User: I want to understand the helical surface that a small binder covers on this target, the TetR C-terminal Firmicutes type domain of a transcriptional regulator from Eubacteriales. The binder is a 68-residue minibinder, and these are the starting sequences.
Target: MEEIREVCNYFYENRNFYRKALKVEGQNSFSEHFREYCEPILKFRLSNYLLGDDIDDFELNFFTDAIVCTIERWLLEKDCMTSDELVDRLLRLVRRSTETLHEELNPKE
Starting binder: SIKDKKENAKEVLKGALKHAKKYEKKVKANGGKSLLDDFKLAHSKVTAEQAKKEILKLEAEEEEAAAN

The predicted pose of the binder on its target:
């Protein structure tokens, strides 16, 4: 998640530019490139929460899409919160979600 | 308007090219060992390409409007 925090810091520091870039009509190249950056980081992080169990592709895609979409919406908000607050909120959501998933994948017997 | 959109796309192109130049130097300096700098460089290049396409689209629209 440190790599994602660093990119969010970068986007926040340059938010006037990236807000203008997001208005350029056409492909969602911002989203696709950012997704490619996030996905391997999330696969590694989520697998650690699952104690080395493989995250399936559906779950990985769900979390990756949700995080990317949330960050893009955040950049467009008129009164966007700081990148640190954003990432802290995302981390809390990911931790809670993966704890539930871990319990379902590894029930105590 | 077309004029406002074209002005925005030109600003984005200029900024994206400036970012790409900056991060190309950083990637060379770190020997391609920074995932973040690689992302910044690649993203800046794609942003510049999209801005160029938008400008060309808008110039074609201006020519059509002027012809009518």
């Amino acid at each position: 998640m440190e790599e994602i925090r660093e990119v969010c810091n970068y986007f926040y520091e340059n938010r006037n530019f990236y807000r203008k870039a997001l208005k350029v009509e056409g492909q969602n190249s911002f989203s696709e490139h950012f997704r490619e950056y996030c996905e391997p980081i999330l696969k590694f992080r989520l697998s650690n929460y699952l104690l080395g169990d493989d995250i399936d592709d559906f779950e990985l895609n769900f979390f990756t899409d949700a995080i990317v979409c949330t960050i893009e919406r955040w950049l467009l908000e008129k009164d966007c919160m700081t990148s640190d607050e954003l990432v802290d909120r995302l981390l809390r959501l990911v931790r809670r979600s993966t704890e539930t998933l871990h319990e379902e994948l590894n029930p105590k017997e | 308007s077309i004029k406002d959109k074209k002005e925005n796309a030109k600003e984005v192109l200029k900024g994206a090219l400036k970012h790409a130049k900056k991060y190309e130097k950083k990637v060379k300096a770190n020997g391609g060992k920074s995932l973040l700098d690689d992302f910044k460089l690649a993203h800046s290049k794609v942003t510049a390409e999209q801005a160029k396409k938008e400008i060309l689209k808008l110039e074609a629209e201006e020519e059509e409007a002027a012809a009518n």
What does that surface look like, and how does the binder meet it?

Reply: It is mostly helix, with one short loop. The target's Y10, F11, F17, Y18, F30, H33, F34 and Y37 make it strongly aromatic, while K20, K23 and E25 add charge near the loop, V24 to Q27. Two binder helices lie across it. On helix 1, N8 and E11 reach the target's K20, V12 sits against K20, A21 and V24, H19 meets N14 and F17, and Y23 meets Y10. On helix 2, L36 and F39 cover V7 and its neighbors, H43 and V46 lie near H33, and K57 forms a salt bridge with E25. All of this, and every effect discussed below, is a plausible but unverified prediction from a structural model, not a measurement.

User: Call the best design so far the incumbent, which for now is the starting design. Does A to L at position 16 give the target a stronger partner?

Reply: No, a far weaker one is predicted, so the incumbent stays. A16 is on helix 1, where its small side chain only grazes the target's F17. With leucine, the model no longer settles on a trustworthy placement for the binder, so there are no new contacts to read. The likely problem is size: leucine is much bulkier than alanine at a spot close to the target.

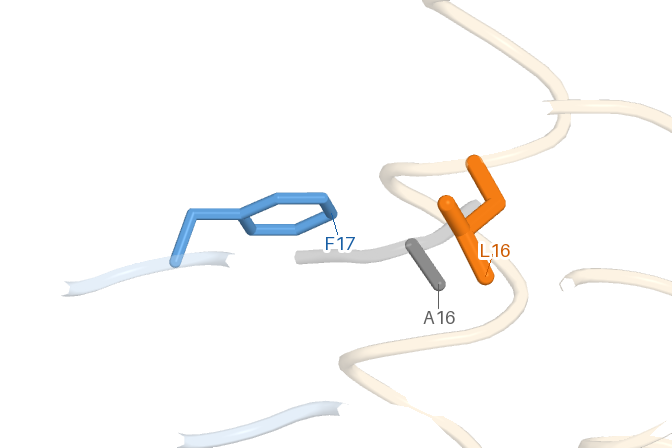
Close-up of A to L at position 16, with the old side chain in gray, the new one in orange and the target's F17 in blue. Only one of the repeated predictions is pictured each time, with dashes for its possible hydrogen bonds; the text follows the consensus of the predictions, so the two can differ.

User: Imagine a mutant that differs from the incumbent only by V to I at position 46. How would its affinity compare?

Reply: Comparable affinity is predicted, and the incumbent stays. Position 46 is on helix 2, and isoleucine rests against the target's S29 and H33 just as valine does. The salt bridge between the binder's K57 and the target's E25 disappears from the model, yet the outcome hardly moves. One extra carbon on an already greasy side chain probably changes little here.

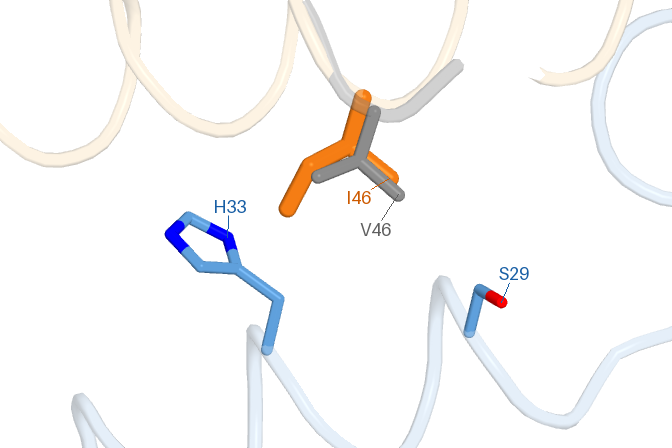
Close-up of V to I at position 46, with the target's S29 and H33.

User: Does H to L at position 43 tend to improve or spoil binding?

Reply: It is predicted to improve it, so L43 is carried forward. In the middle of helix 2, H43 touches the target's Y18, F30 and H33. Leucine keeps Y18 and F30 and trades H33 for F11. The surroundings are largely aromatic, so a nonpolar side chain plausibly suits them better than histidine's polar ring.

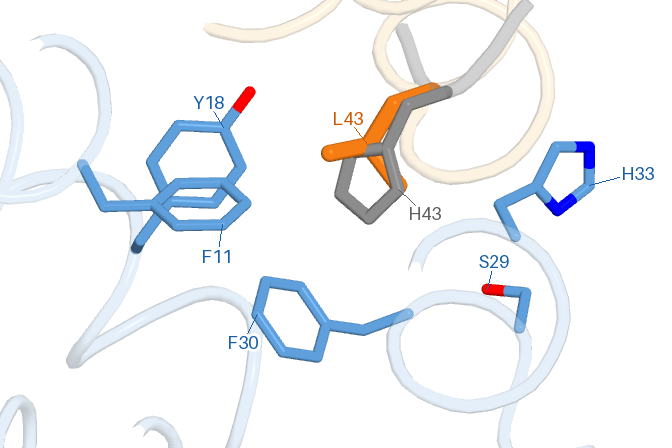
Close-up of H to L at position 43, with the target's F11, Y18, S29, F30 and H33.

User: Now the incumbent has L43. Would L to K at position 35 hurt how the binder sticks to the target?

Reply: No, it is predicted to help, and K35 joins L43 in the incumbent. The contacts don't really explain why. Position 35, near the start of helix 2, sits at the rim and makes only slight contact with the target's Y37, with either residue. Elsewhere, the binder's Q50 gains contact with S29. Perhaps a charged side chain is simply more at ease than leucine at a spot the target leaves mostly uncovered.

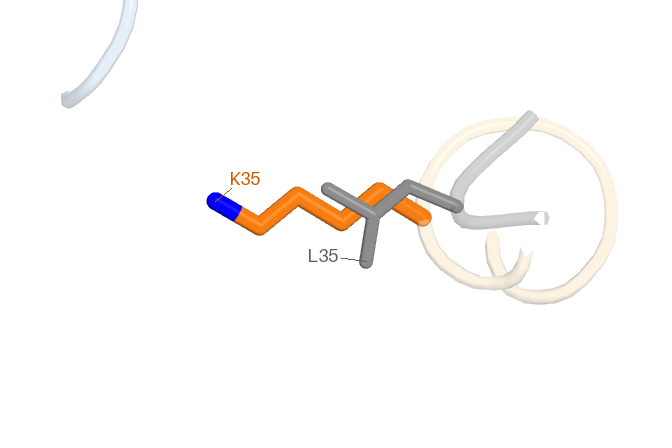
Close-up of L to K at position 35, where no target residue is close enough to be drawn.

User: How does a mutant with two edits, V to G at position 46 and T to I at position 47, stack up against the incumbent?

Reply: Ahead of it, by prediction, so G46 and I47 are both carried forward. V46 had rested on the target's S29 and H33; G46 instead forms a hydrogen bond to S29 through its own backbone. T47 had only brushed F17, A21 and F30, whereas I47 sits firmly against F17, Y18 and A21. Q50 also gains hydrogen bonds to N28, and L43 now meets H33 rather than F11. Isoleucine's greasier side chain plausibly suits the aromatic patch, but the edits came together, so neither can claim the gain.

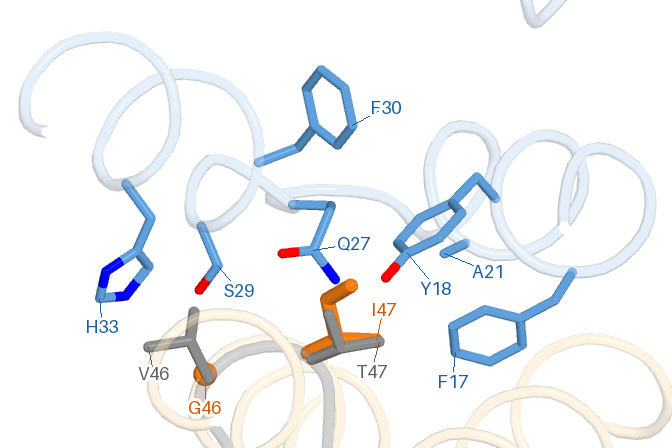
Close-up of V to G at position 46 and T to I at position 47, with the target's F17, Y18, A21, Q27, S29, F30 and H33.

User: With those four changes in the incumbent, do A to N at position 42 and L to I at position 43 together make a stronger partner?

Reply: No, an equivalent one is predicted, and the incumbent stays. A42, on helix 2, lightly touches the target's H33; N42 forms a hydrogen bond to H33 through its backbone. I43 keeps F30 and H33 but gives up Y18. Leucine and isoleucine are equally greasy and alike in size, which may be why the swap costs so little.

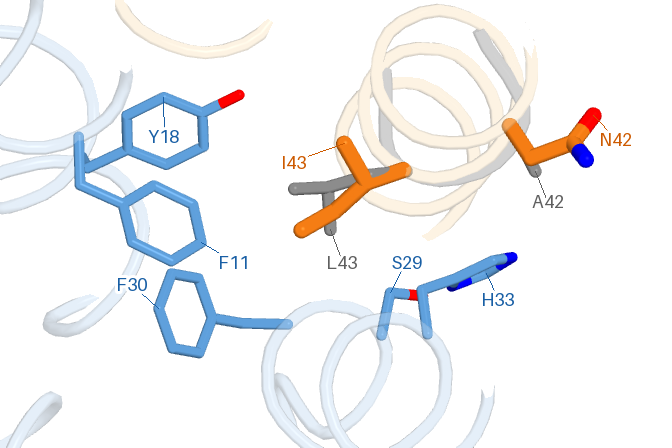
Close-up of A to N at position 42 and L to I at position 43, with the target's F11, Y18, S29, F30 and H33.

User: Take the incumbent and change only K to V at position 40 and A to Y at position 42. How would its affinity compare?

Reply: Lower affinity is predicted, so neither edit is kept. V40 still rests on the target's Y10, as K40 does, and Y42 makes fuller contact with H33 than alanine. H19 also picks up a hydrogen bond to Y10. Against that, Q50 loses its hydrogen bonds to N28 and S29. Tyrosine's bulk at position 42 may disturb the fit nearby, but the two edits can't be separated.

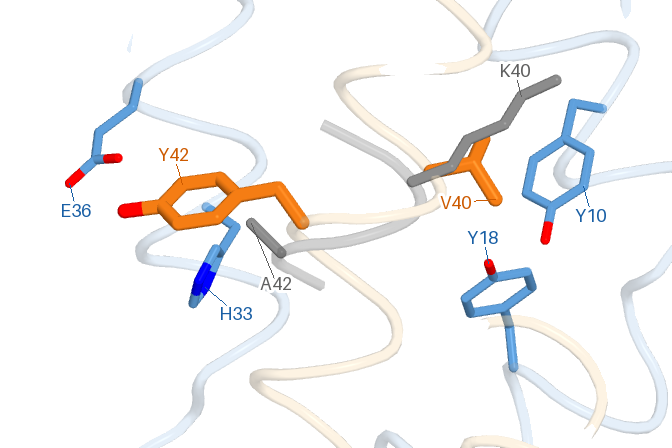
Close-up of K to V at position 40 and A to Y at position 42, with the target's Y10, Y18, H33 and E36.

User: Do H to F at position 19 and A to N at position 42, made together, improve or spoil binding?

Reply: Neither, by prediction; the incumbent stays. On helix 1, H19 leans on the target's F17, and F19 covers N14 as well. V12 gains F17 and L43 gains F11, while E11 loses its packing against K20. N42 touches H33 as lightly as alanine does. Both rings at position 19 are flat and aromatic, which may be why either is accepted beside F17.

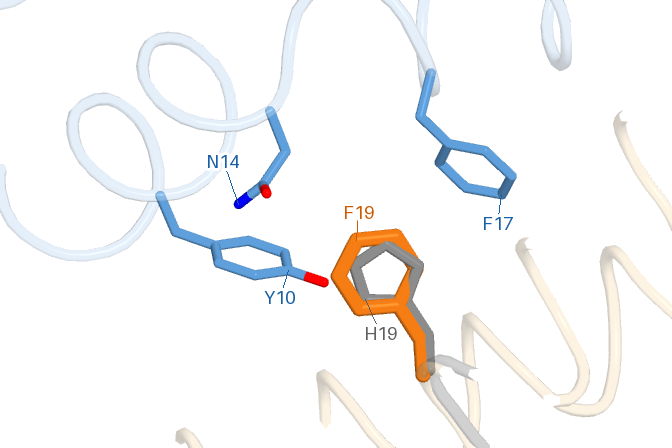
Close-up of H to F at position 19, from the mutant that also carries N42, with the target's Y10, N14 and F17.

User: Would E to D at position 11, combined with A to N at position 42, hurt how the binder sticks?

Reply: No real effect is predicted, and the incumbent is unchanged. E11, on helix 1, both rests on the target's K20 and forms a salt bridge with it. The shorter D11 loses the packing but keeps the salt bridge, and N42 again just touches H33. The retained negative charge opposite a lysine is the likely reason little changes.

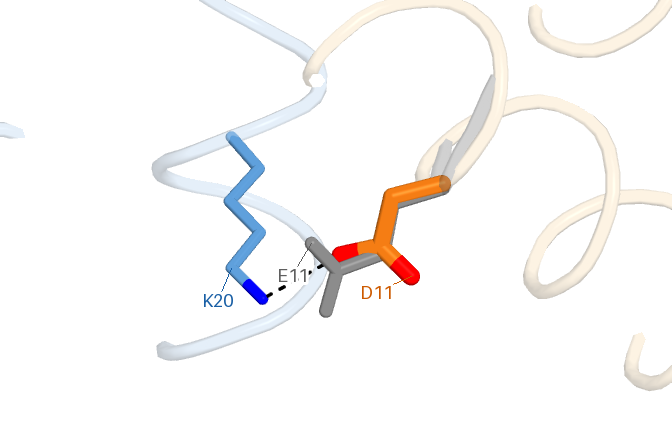
Close-up of E to D at position 11, from the mutant that also carries N42, with the target's K20.

User: How does N to H at position 8 stack up against the incumbent?

Reply: Roughly level, by prediction, so N8 stays. Near the start of helix 1, the side chain of N8 forms a hydrogen bond to the backbone of the target's K20. H8 keeps that bond and also lies against K20 and K23, and Y23 gains a hydrogen bond to Y10. The extra contacts bring no predicted gain, perhaps because histidine has little to offer two positively charged lysines.

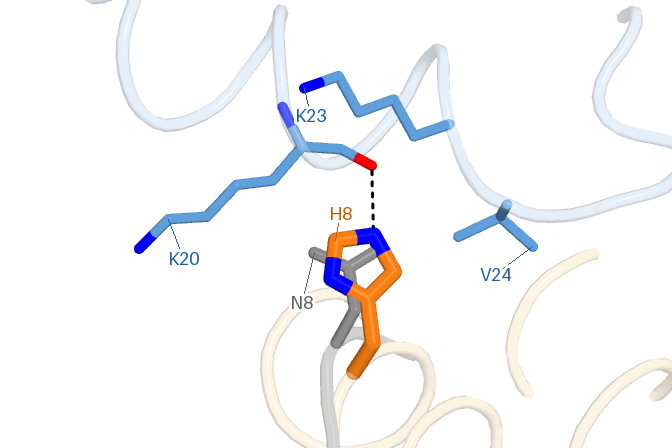
Close-up of N to H at position 8, with the target's K20, K23 and V24.

User: Do K to W at position 35 and Q to Y at position 50 together give the target a stronger partner?

Reply: No, a far weaker one is predicted, and both edits are dropped. W35 reaches the target's E3, V7 and I41, where K35 had touched almost nothing. Y50 gains V24, E25 and H33 and a hydrogen bond to the backbone of G26, but gives up Q50's hydrogen bonds to N28 and S29. Around them, F39 loses H33, L43 loses F30 and G46 loses its backbone bond to S29. Two large aromatic side chains may push the helix out of its earlier fit, though which one matters more is unknown.

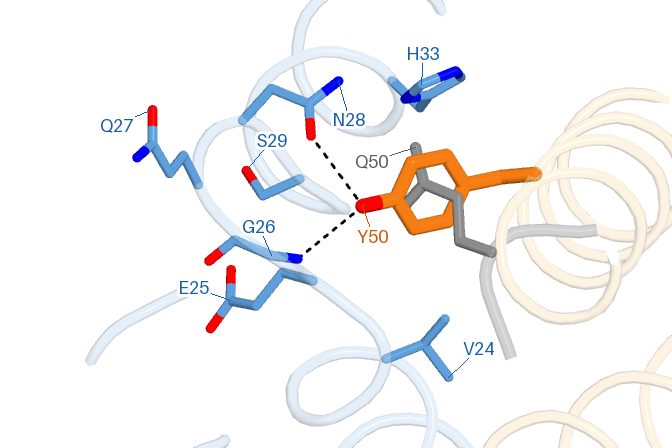
Close-up of Q to Y at position 50, from the mutant that also carries W35, with the target's V24, E25, G26, Q27, N28, S29 and H33.

User: Suppose a mutant differs from the incumbent only by Y to F at position 23. How would its affinity compare?

Reply: Roughly unchanged, by prediction, so Y23 stays. This residue sits toward the end of helix 1, against the target's Y10, and F23 makes the same contact. The edit removes only a hydroxyl, which has no hydrogen bond to the target in the incumbent. The aromatic ring is probably what counts.

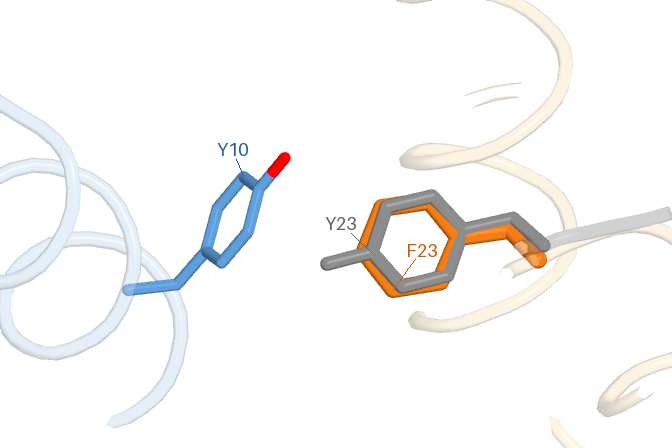
Close-up of Y to F at position 23, with the target's Y10.

User: Does A to N at position 42, now on its own, improve or spoil binding?

Reply: It seems to do neither, by prediction, and the incumbent keeps A42. Both side chains touch the target's H33 only lightly, and no other contact changes. Asparagine is still fairly small, so the position plausibly has room for it, but its polar group finds no partner on the target.

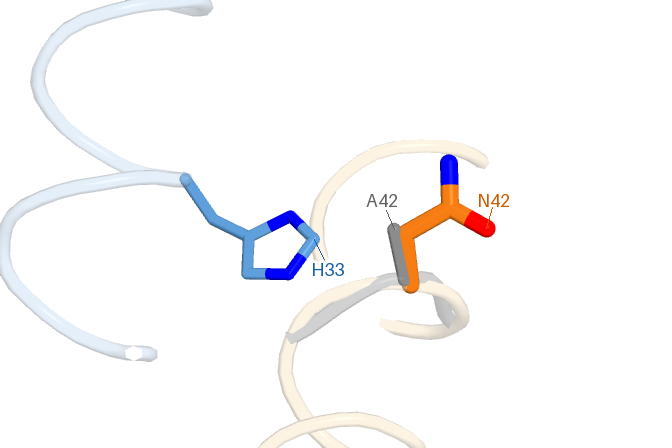
Close-up of A to N at position 42, with the target's H33.

User: And E to D at position 11 alone: would it hurt how the binder sticks?

Reply: Likely not; the prediction is no real change, and E11 stays. As in the paired mutant, D11 holds the salt bridge with the target's K20 while losing the packing against it. Keeping the charge seems to matter more than the side chain's length.

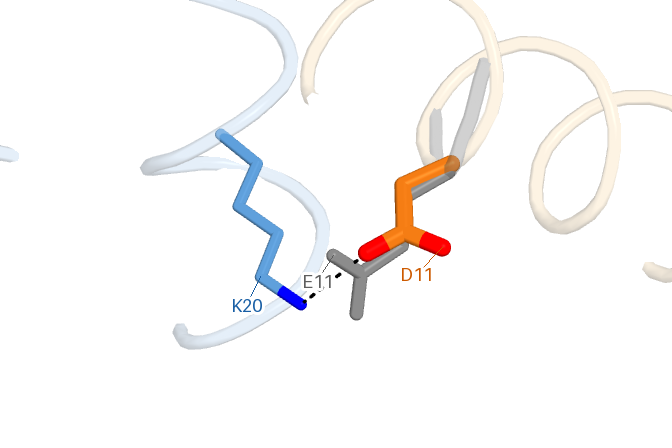
Close-up of E to D at position 11, with the target's K20.

User: How does H to F at position 19, without any partner edit, compare with the incumbent?

Reply: Roughly level again, by prediction, so H19 stays. F19 adds the target's N14 to the F17 contact, and L43 gains F11. In exchange, E11 loses its packing on K20 and Q50 loses a hydrogen bond to S29. These small gains and losses may offset each other.

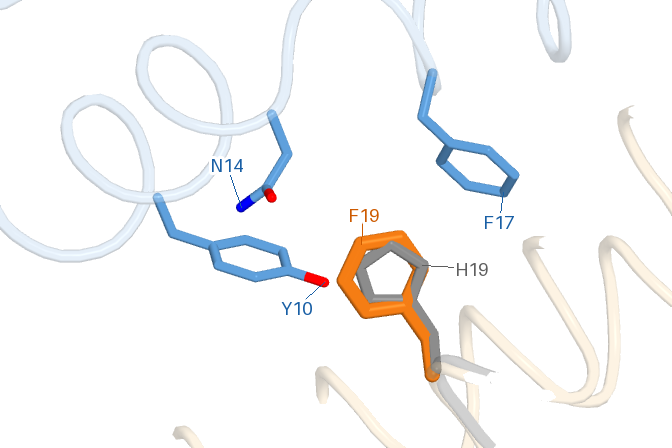
Close-up of H to F at position 19, with the target's Y10, N14 and F17.

User: Does I to M at position 47 make a stronger partner than the incumbent?

Reply: No, an equivalent one is predicted, and I47 remains. Methionine keeps all of isoleucine's contacts on the target, F17, Y18 and A21, and adds F30. A42 also comes to rest on H33. Both side chains are nonpolar and of similar size, so the aromatic patch plausibly accepts either.

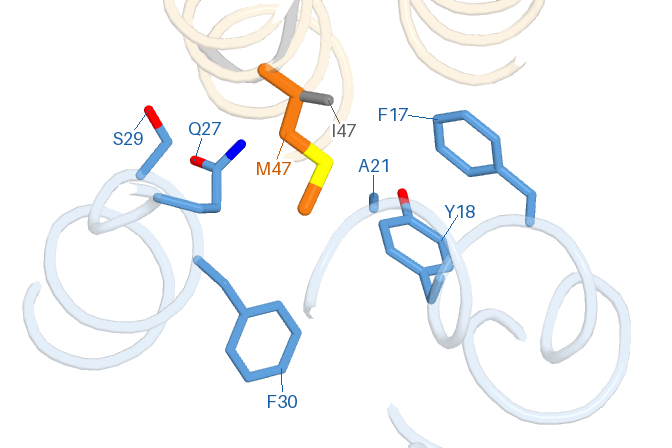
Close-up of I to M at position 47, with the target's F17, Y18, A21, Q27, S29 and F30.

User: What if the only difference is I to Y at position 47? How would the affinity compare?

Reply: Comparable affinity is predicted, and the incumbent stays. Y47 keeps the target's Y18 and A21, loses F17, and gains S29 and F30. Its neighbors shift too: L43 trades F30 for F11, and Q50 trades Q27 for V24, with a hydrogen bond to that residue's backbone. An aromatic ring can suit an aromatic patch, so the new contacts may roughly repay the lost ones.

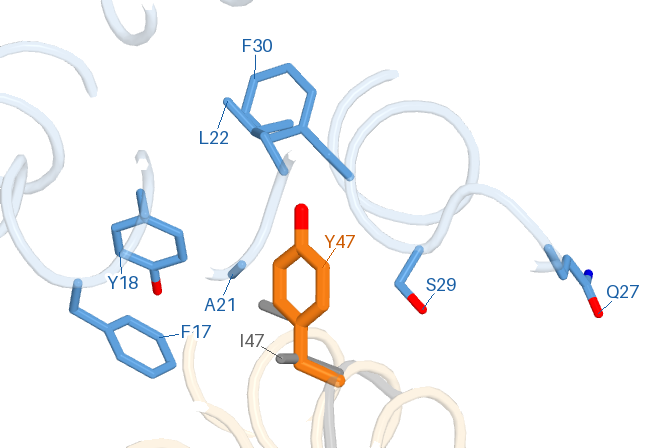
Close-up of I to Y at position 47, with the target's F17, Y18, A21, L22, Q27, S29 and F30.

User: Does N to S at position 8 improve or spoil binding?

Reply: Neither, by prediction, and N8 stays in the incumbent. The shorter S8 has no lasting contact with the target, so the hydrogen bond to the backbone of K20 is gone. Since the outcome barely moves, that bond probably contributes little at this edge of the interface.

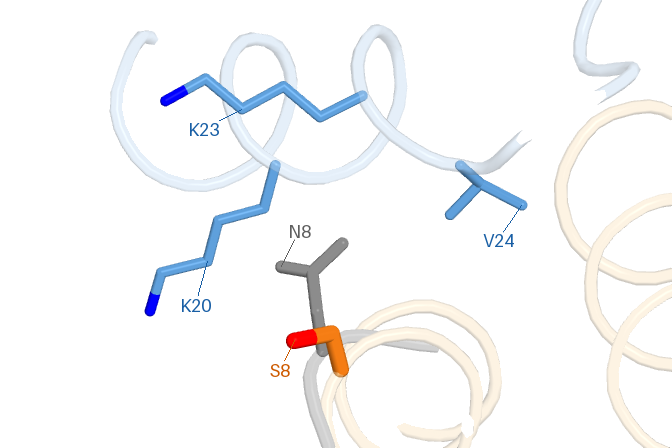
Close-up of N to S at position 8, with the target's K20, K23 and V24.

User: Would H to Y at position 19 together with Q to S at position 50 hurt how the binder sticks?

Reply: No real effect is predicted, and the incumbent stands. Y19 holds the target's F17 and adds N14, through both packing and a hydrogen bond. S50 still touches Q27 and bonds to S29, but loses the bonds to N28. Serine is shorter than glutamine, which fits that loss. Gains at position 19 may mask a cost at position 50, and this pair can't show whether they do.

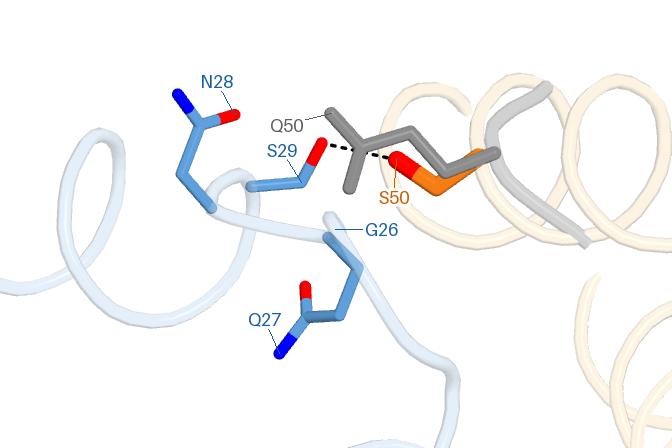
Close-up of Q to S at position 50, from the mutant that also carries Y19, with the target's G26, Q27, N28 and S29.

User: So which design is the overall best, and how does it compare with the start?

Reply: It is the incumbent with L43, K35, G46 and I47, and it is predicted to be far better than the starting design, with a confidently modelled interface.
Final binder: SIKDKKENAKEVLKGALKHAKKYEKKVKANGGKSKLDDFKLALSKGIAEQAKKEILKLEAEEEEAAAN

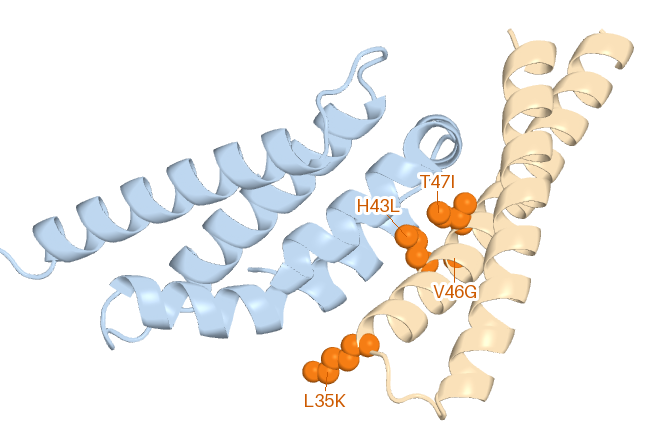
The whole final complex, with the target in pale blue, the binder in pale orange and the side chains that differ from the start as orange spheres.

User: What, then, does this target want from a binder?

Reply: The predictions favor a greasy center on helix 2. At position 43, leucine is predicted to beat histidine against the target's Y18, F30 and H33, and isoleucine does about as well in a paired mutant. At position 47, isoleucine, methionine and tyrosine come out level. Isoleucine arrived there with G46, so the gain over threonine and valine belongs to the pair. L36 and F39 cover V7 and its neighbors, but no edit tests them.

On helix 1, position 19 accepts histidine or phenylalanine beside F17, and tyrosine in a paired mutant. Position 23 needs only an aromatic ring against Y10. Position 11 favors a negative charge facing K20, and aspartate serves as well as glutamate. K57 offers the opposite charge to E25, though losing that bridge alongside I46 made little predicted difference. E54 lies close to E25 with the same charge, so a neutral or positive residue is a reasonable but untested idea there.

What to avoid is mostly bulk in the wrong place. Position 16 should stay small, since leucine there is predicted to be very damaging. Position 42 takes alanine or asparagine, while tyrosine appears only in a weaker pair. At the rim, lysine is favored over leucine at position 35. Tryptophan there, combined with tyrosine at position 50, is predicted to be far worse, with the blame unassigned. Glutamine at position 50 bonds well with N28 and S29, and serine passes only alongside Y19. Position 8 is forgiving, so effort is better spent on the center.